# Shaping a nanobody for a TetR-family protein

One arginine on this target touches CDR1, CDR2 and the framework of the starting nanobody (VHH). It belongs to a largely helical site on a TetR-family bacterial regulatory protein from Lachnospiraceae. Nothing here has been assayed: all structures and effects on binding are model predictions.

Target sequence: MSGFTKEIIAKTFTELLDEKPMSKITVKDIVERCGVNRNTFYYHFKDIPDVVEFILKKKWDEILEHPQDRASILECMEEMADLVRNNRKVMFNVYRSVKKDTFLFYMNEISNYIIMEYFRKNADQFDLDEGEIRILIQYYKCLFMGFLMEWLDNNLKSDFGEEMRQASRLFEKHPELHAVLNRSE

Starting nanobody: EVQLLESGGGLVQPGGSLRLSCAASGRTAFLLAMGWFRQAPGKGREFVATIYWYSGITYYGDSVKGRFTISRDNSKNTAYLQMNSLRAEDTAVYYCAARRPLTLSFDYPEKYDYWGQGTQVTVSS

Predicted structure:
């Protein structure tokens, strides 16, 4: 029963984002639209950022629950790109709001989480220490955020996922681009 | 799986400084954030500061802004809380906390998975 209420609140918030910027959405707007009172909202969520967290985690959990053969971190990052692309209207509303710095914080931390969870689920396949794993998480997070920021600056007109895939194929075909400094024994 | 060990507490005069340390061990690559909470006698845990481990972004409670600085050393898996211009109301047990699960709300104690044992900070004139 409480799970349905959280989803109704989250769905209502998403609908309101189609109509106006995040900065103009209040708890009052949400509760009036979906027919709950303020006490019901605050029973489930501290504030509107907590609603955003619920929405993002729910979408992430849906990705995790799909039966997929994820052969590489690149495939995981392509799925993250598709998630962003499939929610572009909501993303534009948040990005264009006075909360751009807040949006960048959310995307940065979500990207960290998704990449971290890929490595956590697959860590036993690698002979890597904690420091090496930390470097890889940072590397892929920065890569994803770099592509994301260019895509947002270009008004979502490029094929973000295809550009990432093309880059990966280039490095697979030309491993020497990474290994120039590793030509010793 | 993750253990946290605080150090650096003690007795200090008003206006003085202390530096708290929190060393993390175990599966530390999968932590999203580390932070500090404090608990004065008869009160709940109050948010002090957090640092997001990979981005380095920091947040502070209103009562400590401008006086406290949180930082990290990734090579030592350690977070630091530099506490300057200490006041009597800063007297509390300070707890290090860390989290793995995704959360965008950083100032609630229930959002943290791992806790240290606490270290006492006493500011007395």
């Amino acid at each position: 029963m409480s799970g349905f209420t959280k989803e109704i609140i989250a769905k209502t918030f998403t609908e309101l984002l189609d109509e106006k910027p995040m900065s103009k959405i209040t708890v009052k707007d949400i509760v009036e639209r979906c027919g709950v009172n303020r006490n019901t909202f605050y029973y489930h969520f501290k504030d509107i950022p907590d609603v955003v967290e619920f929405i993002l985690k729910k979408k992430w959990d849906e990705i995790l629950e799909h039966p997929q053969d994820r052969a590489s971190i690149l495939e995981c990052m392509e799925e993250m790109a598709d998630l962003v692309r499939n929610n572009r209207k909501v993303m534009f509303n948040v990005y264009r709001s006075v909360k751009k710095d807040t949006f960048l914080f959310y995307m940065n931390e979500i990207s960290n989480y998704i990449i971290m969870e890929y490595f956590r689920k697959n860590a036993d396949q690698f002979d890597l220490d904690e420091g090496e794993i930390r470097i890889l998480i940072q590397y892929y997070k920065c890569l994803f955020m770099g592509f994301l920021m260019e895509w947002l600056d270009n008004n979502l007109k490029s094929d973000f996922g295809e550009e990432m895939r093309q880059a990966s194929r280039l490095f697979e075909k030309h491993p020497e681009l990474h290994a120039v400094l590793n030509r010793s024994e | 799986e993750v253990q946290l060990l605080e150090s650096g507490g003690g007795l200090v005069q008003p206006g003085g400084s202390l530096r708290l340390s929190c060393a993390a061990s175990g599966r530390t690559a999968f932590l999203l954030a580390m932070g500090w909470f404090r608990q004065a006698p008869g009160k709940g845990r109050e948010f002090v500061a957090t640092i997001y481990w990979y981005s380095g972004i920091t947040y502070y409670g209103d009562s400590v802004k401008g006086r406290f600085t949180i930082s990290r050393d990734n090579s030592k898996n350690t977070a630091y809380l530099q506490m300057n211009s200490l006041r009597a109301e800063d007297t509390a047990v300070y707890y290090c906390a860390a989290r793995r699960p995704l959360t965008l709300s950083f100032d609630y104690p229930e959002k943290y998975d791992y806790w240290g044992q606490g270290t006492q900070v006493t500011v007395s004139s």

Residues are numbered sequentially along each chain, without an antibody numbering scheme. Substitutions are always in the nanobody, and each variant is built on and compared with the running best, initially the starting design.

## 1. R27N

Problem: Is the interaction with the target likely to be reinforced by R27N?

Solution: No, likely undermined. In CDR1, R27 forms a salt bridge with target E130, which the shorter, neutral asparagine only grazes. Binder T28 gains a hydrogen bond to E130, but A29 loses its backbone bond there, and binder R100 loses its salt bridge with target E117. A weakened hold on E130 may be responsible.

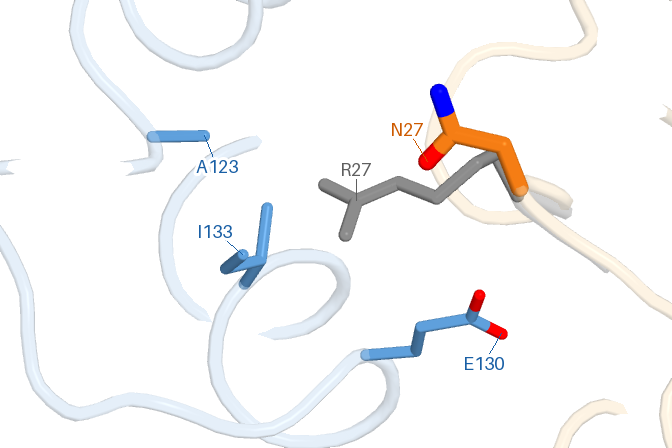
R27N near target A123, E130 and I133, with the old side chain gray, the new one orange and target residues blue. The close-ups each come from a single predicted structure, whose polar contacts are dashed; some don't hold up in repeat predictions, and the text doesn't count them.

## 2. L104K+S105G

Problem: Is the L104K+S105G variant predicted to be the better binder?

Solution: No, predicted much worse. In CDR3, L104 lies against target E53 and Y106, while S105 skims target D47. The variant has no reliable placement. Lysine may bring charge into a greasy contact, or glycine may loosen the loop.

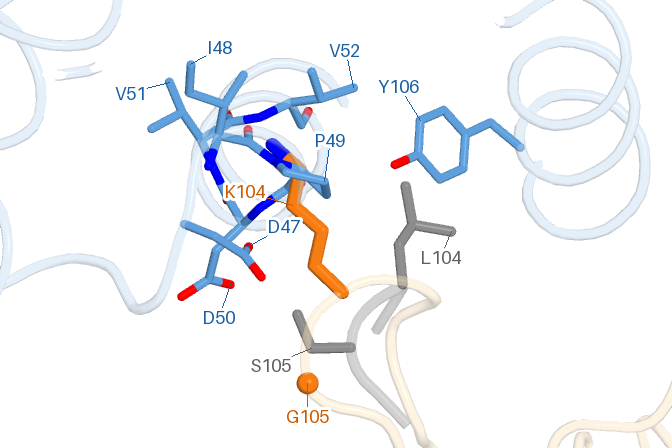
L104K+S105G overlaid on the earlier pose, near target D47, P49, D50, V52 and Y106.

## 3. F30V+Y52F

Problem: Before F30V+Y52F goes on the order sheet, is it expected to hurt binding?

Solution: Yes, predicted binding suffers. F30 in CDR1 nestles among target M116, F119, R120 and I133, and Y52 in CDR2 meets target F105 and E109. The variant's pose is uncertain, so either the lost ring or the lost hydroxyl could matter.

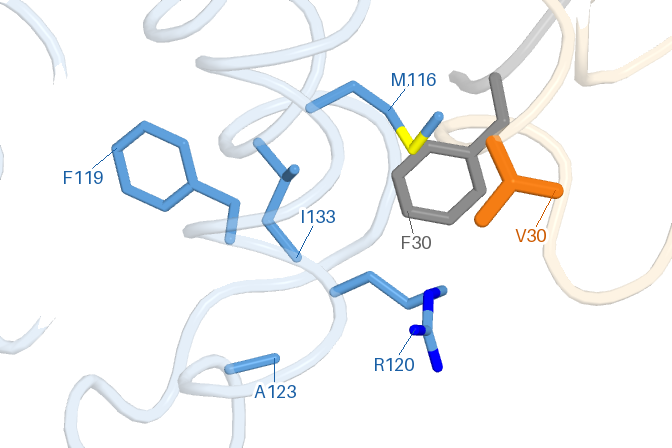
F30V beside target M116, F119, R120 and I133.

## 4. T28Y+Y52H

Problem: Should T28Y+Y52H be avoided?

Solution: Yes, predicted binding drops sharply. T28 in CDR1 hydrogen-bonds to target E130 and R134, and tyrosine may be too bulky there. Histidine at binder position 52 offers target F105 a smaller, more polar ring. No dependable pose emerges to check either idea.

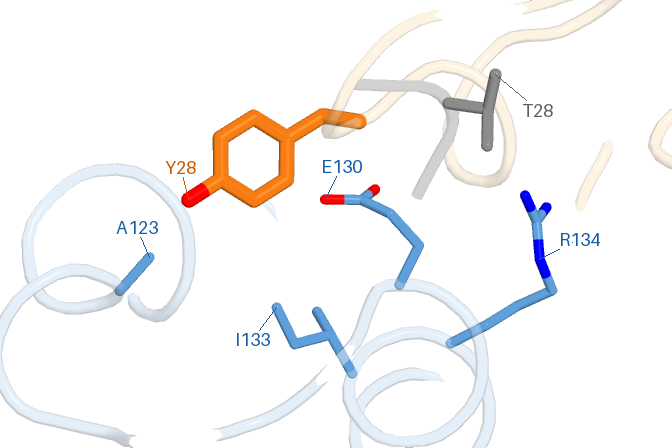
T28Y superimposed on the earlier pose, near target E130, I133 and R134.

## 5. Y108V

Problem: Is Y108V likely to strengthen the interaction?

Solution: No, likely left as is. Y108 in CDR3 leans on and hydrogen-bonds to target K46, whereas valine makes no lasting contact. Binder W53 and R100 also lose links to target R134 and E117, respectively. These contacts seem dispensable.

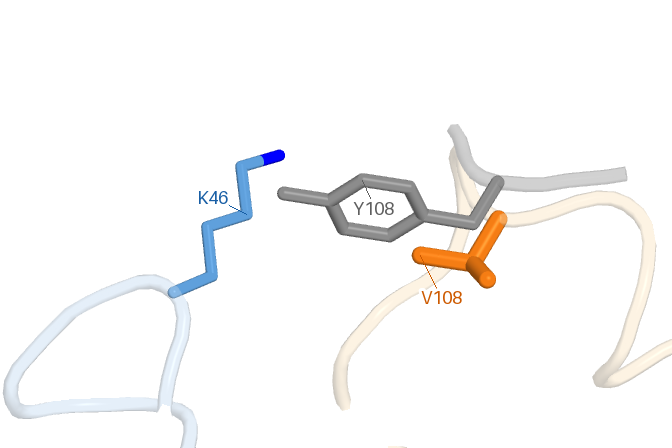
Y108V beside target K46.

## 6. A29K+T103R

Problem: Is A29K+T103R predicted to bind better?

Solution: No, predicted far worse. A29 in CDR1 fits against target E130 and I133, and T103 in CDR3 hydrogen-bonds to target E53. Despite these nearby acids, the more positive variant finds no convincing pose. One or both long side chains may lack room.

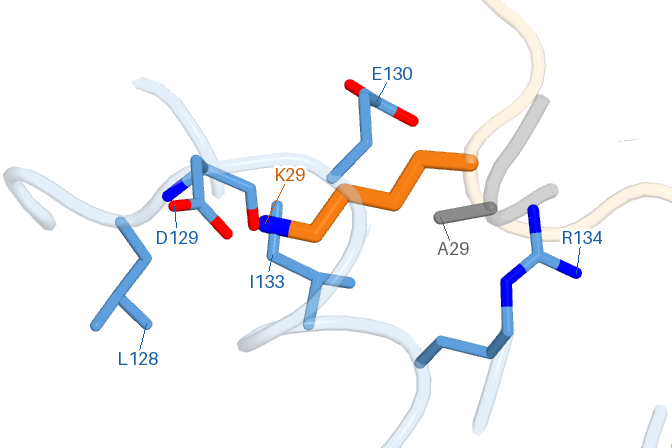
A29K overlaid on the earlier pose, near target D129, E130, I133 and R134.

## 7. F30V+L102N

Problem: Would ordering F30V+L102N mean a loss in predicted binding?

Solution: Yes, it is expected to suffer. L102 in CDR3 rests on target I110 and Y113, a surface that probably suits polar asparagine poorly. The pose is again unresolved. Both variants containing F30V fare worse, casting suspicion on the loss of that CDR1 ring, though neither isolates it.

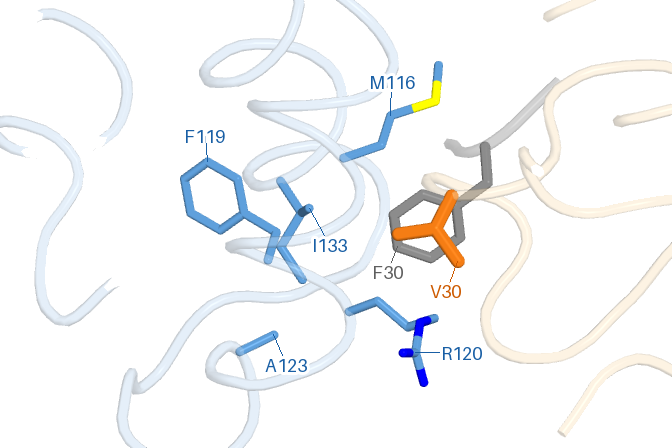
F30V among target M116, F119, R120 and I133.

## 8. R27H

Problem: Should R27H be avoided?

Solution: Not necessarily; it is predicted to be neutral. Histidine replaces the salt bridge to target E130 with a hydrogen bond, and binder S105 gains a bond to target D50. Together with R27N, this suggests that position 27 needs to engage E130 but can do so without a full charge.

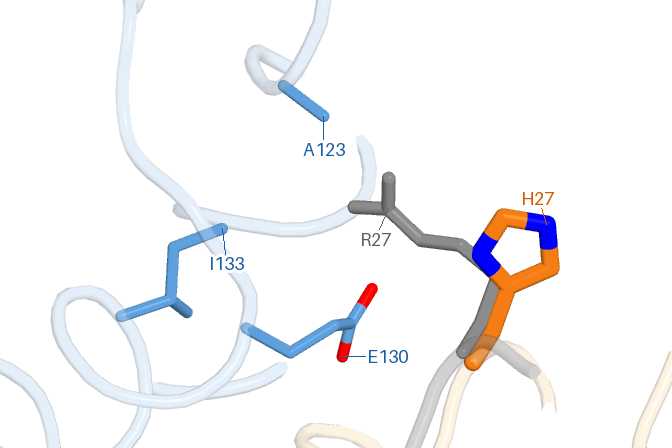
R27H near target E130 and I133.

## 9. L104F

Problem: Is the interaction likely to be reinforced by L104F?

Solution: Yes, likely greatly reinforced. Phenylalanine keeps leucine's contacts with target E53 and Y106, extends to target F105 and E109, and adds a backbone hydrogen bond to E53. Binder W53 slips off target R134. The broad, flat ring probably fills this partly aromatic surface more completely. L104F is carried forward as the running best.

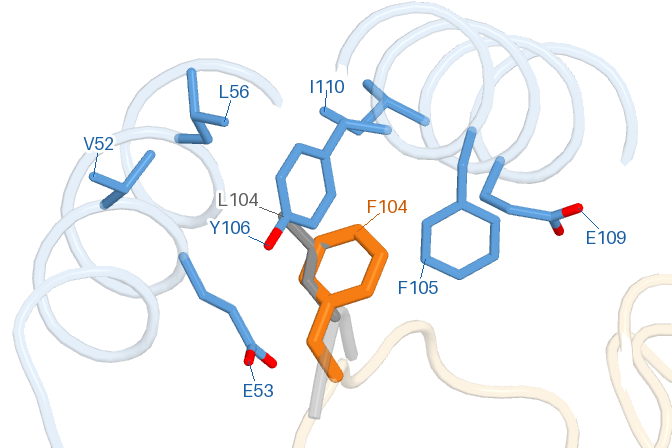
L104F among target E53, L56, F105, Y106 and E109.

## 10. L102F+S105Y

Problem: Is the L102F+S105Y variant predicted to be the better binder?

Solution: Yes, predicted better. In CDR3, F102 retains leucine's contacts with target E109, I110 and Y113 and adds target W60 and Y106. Where serine hardly reaches the target, Y105 lies along its K46, D50 and E53, hydrogen-bonding to D47 and the D50 backbone.

Binder F104 trades target F105 for P49 and V52, binder P101 meets target Y113, and binder D107 loses a salt bridge with target K46. A nonpolar ring plausibly suits the aromatic patch, and a hydroxyl-bearing ring the polar one, but their contributions cannot be separated. Both join L104F in the running best.

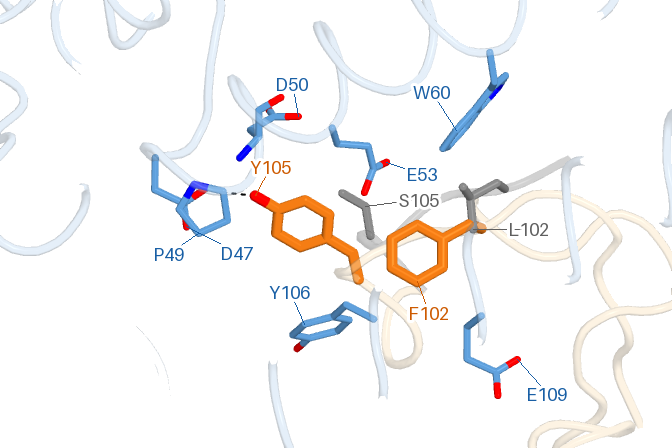
L102F+S105Y with target D47, D50, E53, W60 and Y106.

## 11. Y54S+I57V

Problem: Before Y54S+I57V is ordered, is it expected to hurt binding?

Solution: No, it is essentially neutral in prediction. In CDR2, Y54 spans target N112, M116, R134, I137 and Q138, while serine merely brushes target N112 and K141. V57 keeps isoleucine's contact with target F105. Binder L32 picks up target N112 and Y113, perhaps compensating. The running best stands.

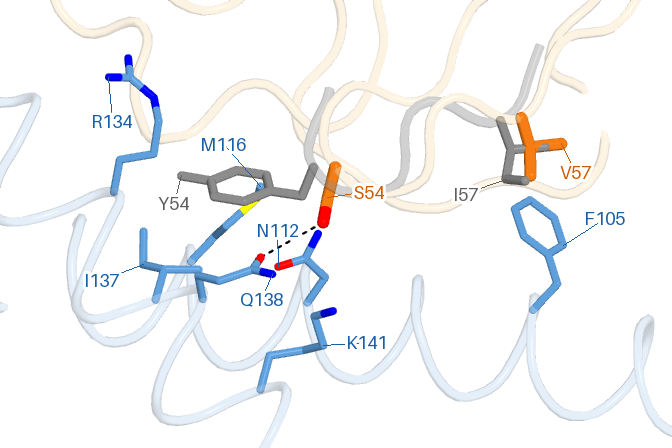
Y54S+I57V near target F105, N112, M116, R134 and I137.

## 12. P101E

Problem: Should P101E be avoided?

Solution: Not necessarily; predicted binding holds level. Glutamate keeps this CDR3 position against target Y113, adding a hydrogen bond to it and a salt bridge with target K57. The cost of shedding water, or of losing proline's rigidity, may cancel these gains.

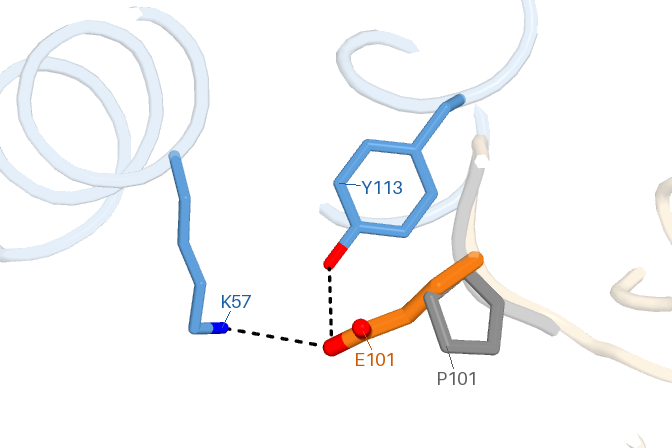
P101E with target K57 and Y113.

## 13. W53I+Y108R

Problem: Is W53I+Y108R likely to reinforce the interaction?

Solution: No, likely unchanged. W53 in CDR2 has only a glancing contact with target R134, and isoleucine has no persistent partner. Arginine replaces the ring of binder Y108 with a like charge near target K46. Both positions appear peripheral, consistent with Y108V.

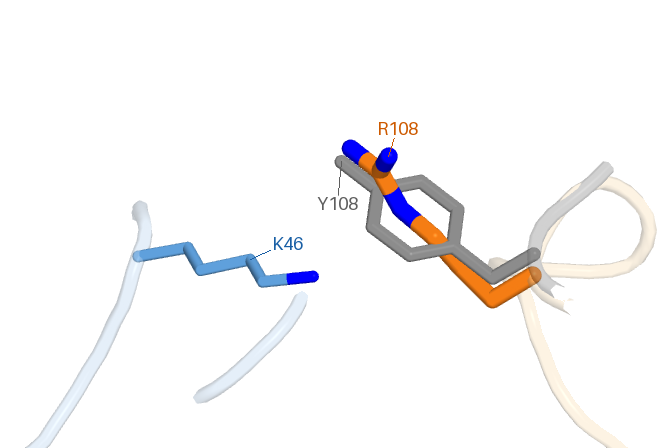
Y108R beside target K46.

## 14. R100Y+P101F

Problem: Is R100Y+P101F predicted to be the better binder?

Solution: No, predicted worse. R100 in CDR3 pairs with target E117, though close to positive target R120. Tyrosine hydrogen-bonds to both and touches target Y113 and M116. F101 stays on Y113, as proline does, while binder Y105 loses contact with target E53. The lost salt bridge or an altered loop shape may outweigh the added contacts.

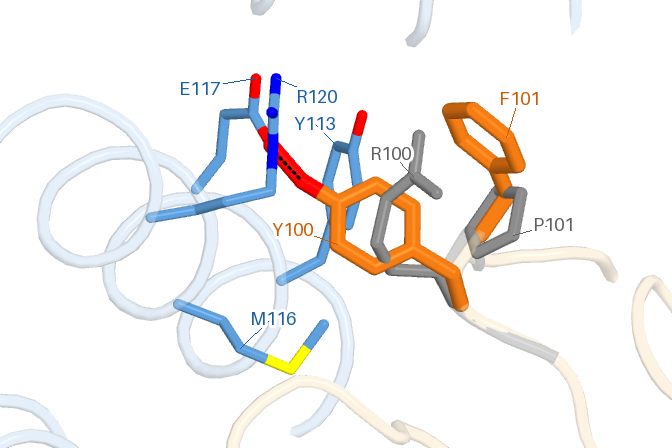
R100Y+P101F against target Y113, M116, E117 and R120.

## 15. L32V

Problem: Before L32V goes on the order sheet, is it expected to hurt binding?

Solution: Yes, modelled binding suffers. Valine keeps this CDR1 position on target M116 and adds N112, and binder R99 gains a salt bridge with target E109. However, binder S55 loses its hydrogen bond to E109, and binder I57 and Y59 leave target F105. The shorter side chain may shift the nanobody, lifting CDR2 away.

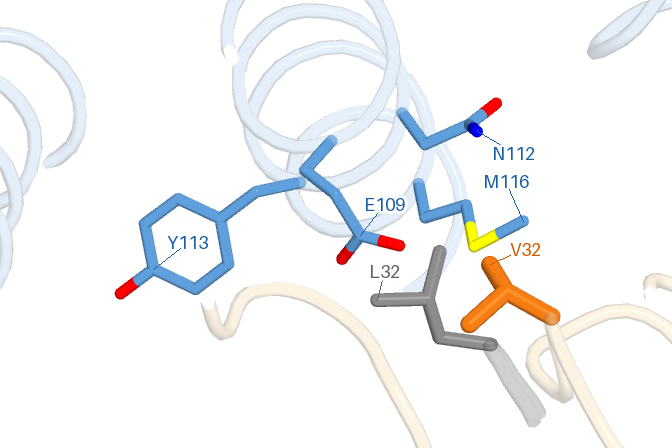
L32V near target E109, N112, Y113 and M116.

## 16. T28F+Y54W

Problem: Should T28F+Y54W be avoided?

Solution: Yes, predicted binding drops. F28 in CDR1 keeps the backbone bond to target E130 and rests against R134, but lacks threonine's hydrogen bond to that arginine. W54 in CDR2 loses target M116 and I137. Since Y54S+I57V gives up those contacts at no evident cost, the missing hydrogen bond or the added bulk seems likelier to matter.

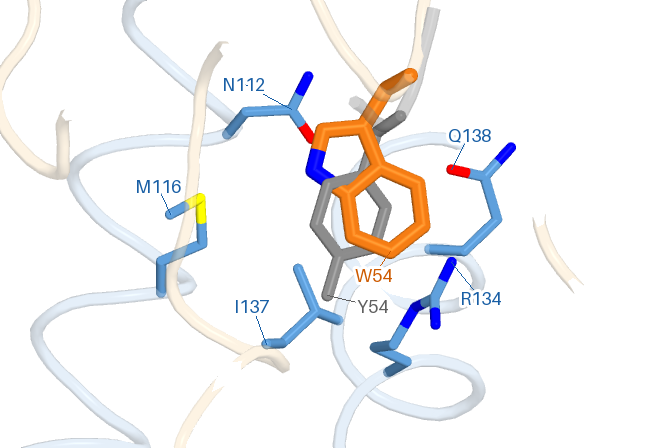
Y54W near target N112, M116, R134, I137 and Q138.

## 17. Y54K+F104N

Problem: Is the interaction likely to be reinforced by Y54K+F104N?

Solution: No, likely severely undermined, and the variant cannot be placed with certainty. Asparagine removes the CDR3 ring covering target P49, V52, E53, L56 and Y106. The result for L104F makes this a strong suspect, although the new CDR2 lysine could also repel target R134.

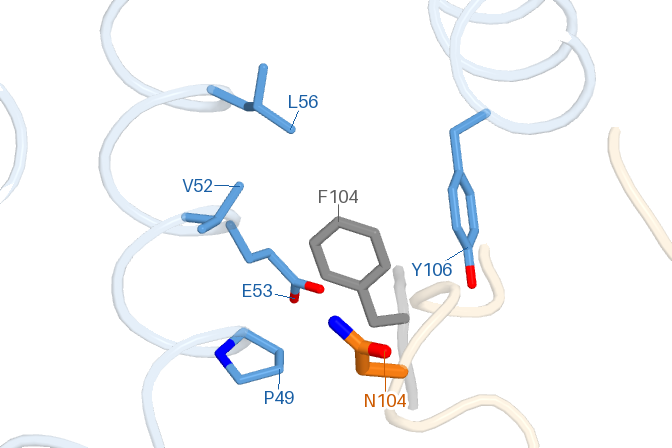
F104N superimposed on the earlier pose, near target P49, V52, E53, L56 and Y106.

## The overall best

The best design is L102F+L104F+S105Y, predicted to bind far better than the start, with a confidently modelled interface.

Final nanobody: EVQLLESGGGLVQPGGSLRLSCAASGRTAFLLAMGWFRQAPGKGREFVATIYWYSGITYYGDSVKGRFTISRDNSKNTAYLQMNSLRAEDTAVYYCAARRPFTFYFDYPEKYDYWGQGTQVTVSS

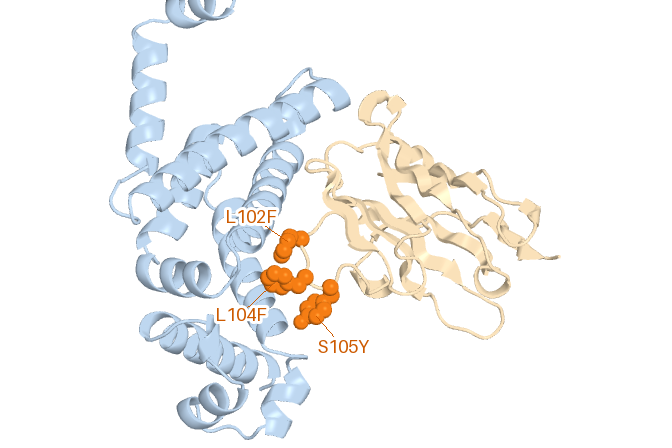
The final complex, with the target pale blue, the nanobody pale orange and changed side chains as orange spheres.

## What this target wants

The predictions favor aromatic side chains in CDR3. The clearest case is binder F104, over target P49, V52, L56 and Y106. Binder F102, reaching target W60, and Y105, bonding around target D47 and D50, are supported as a pair.

They also favor keeping binder L32 against target M116 and a side chain at position 27 that engages target E130. Evidence from paired substitutions more tentatively supports small residues at binder positions 28, 29 and 103, rings at 30 and 52, and R100 opposite target E117.

Binder positions 53 and 108 look permissive, 101 accepts glutamate, and Y54S+I57V is tolerated. The predictions argue against shortening binder L32 or F30, crowding 28, 29 or 103, and placing polar side chains at 102 or 104, though among these only L32V is tested alone.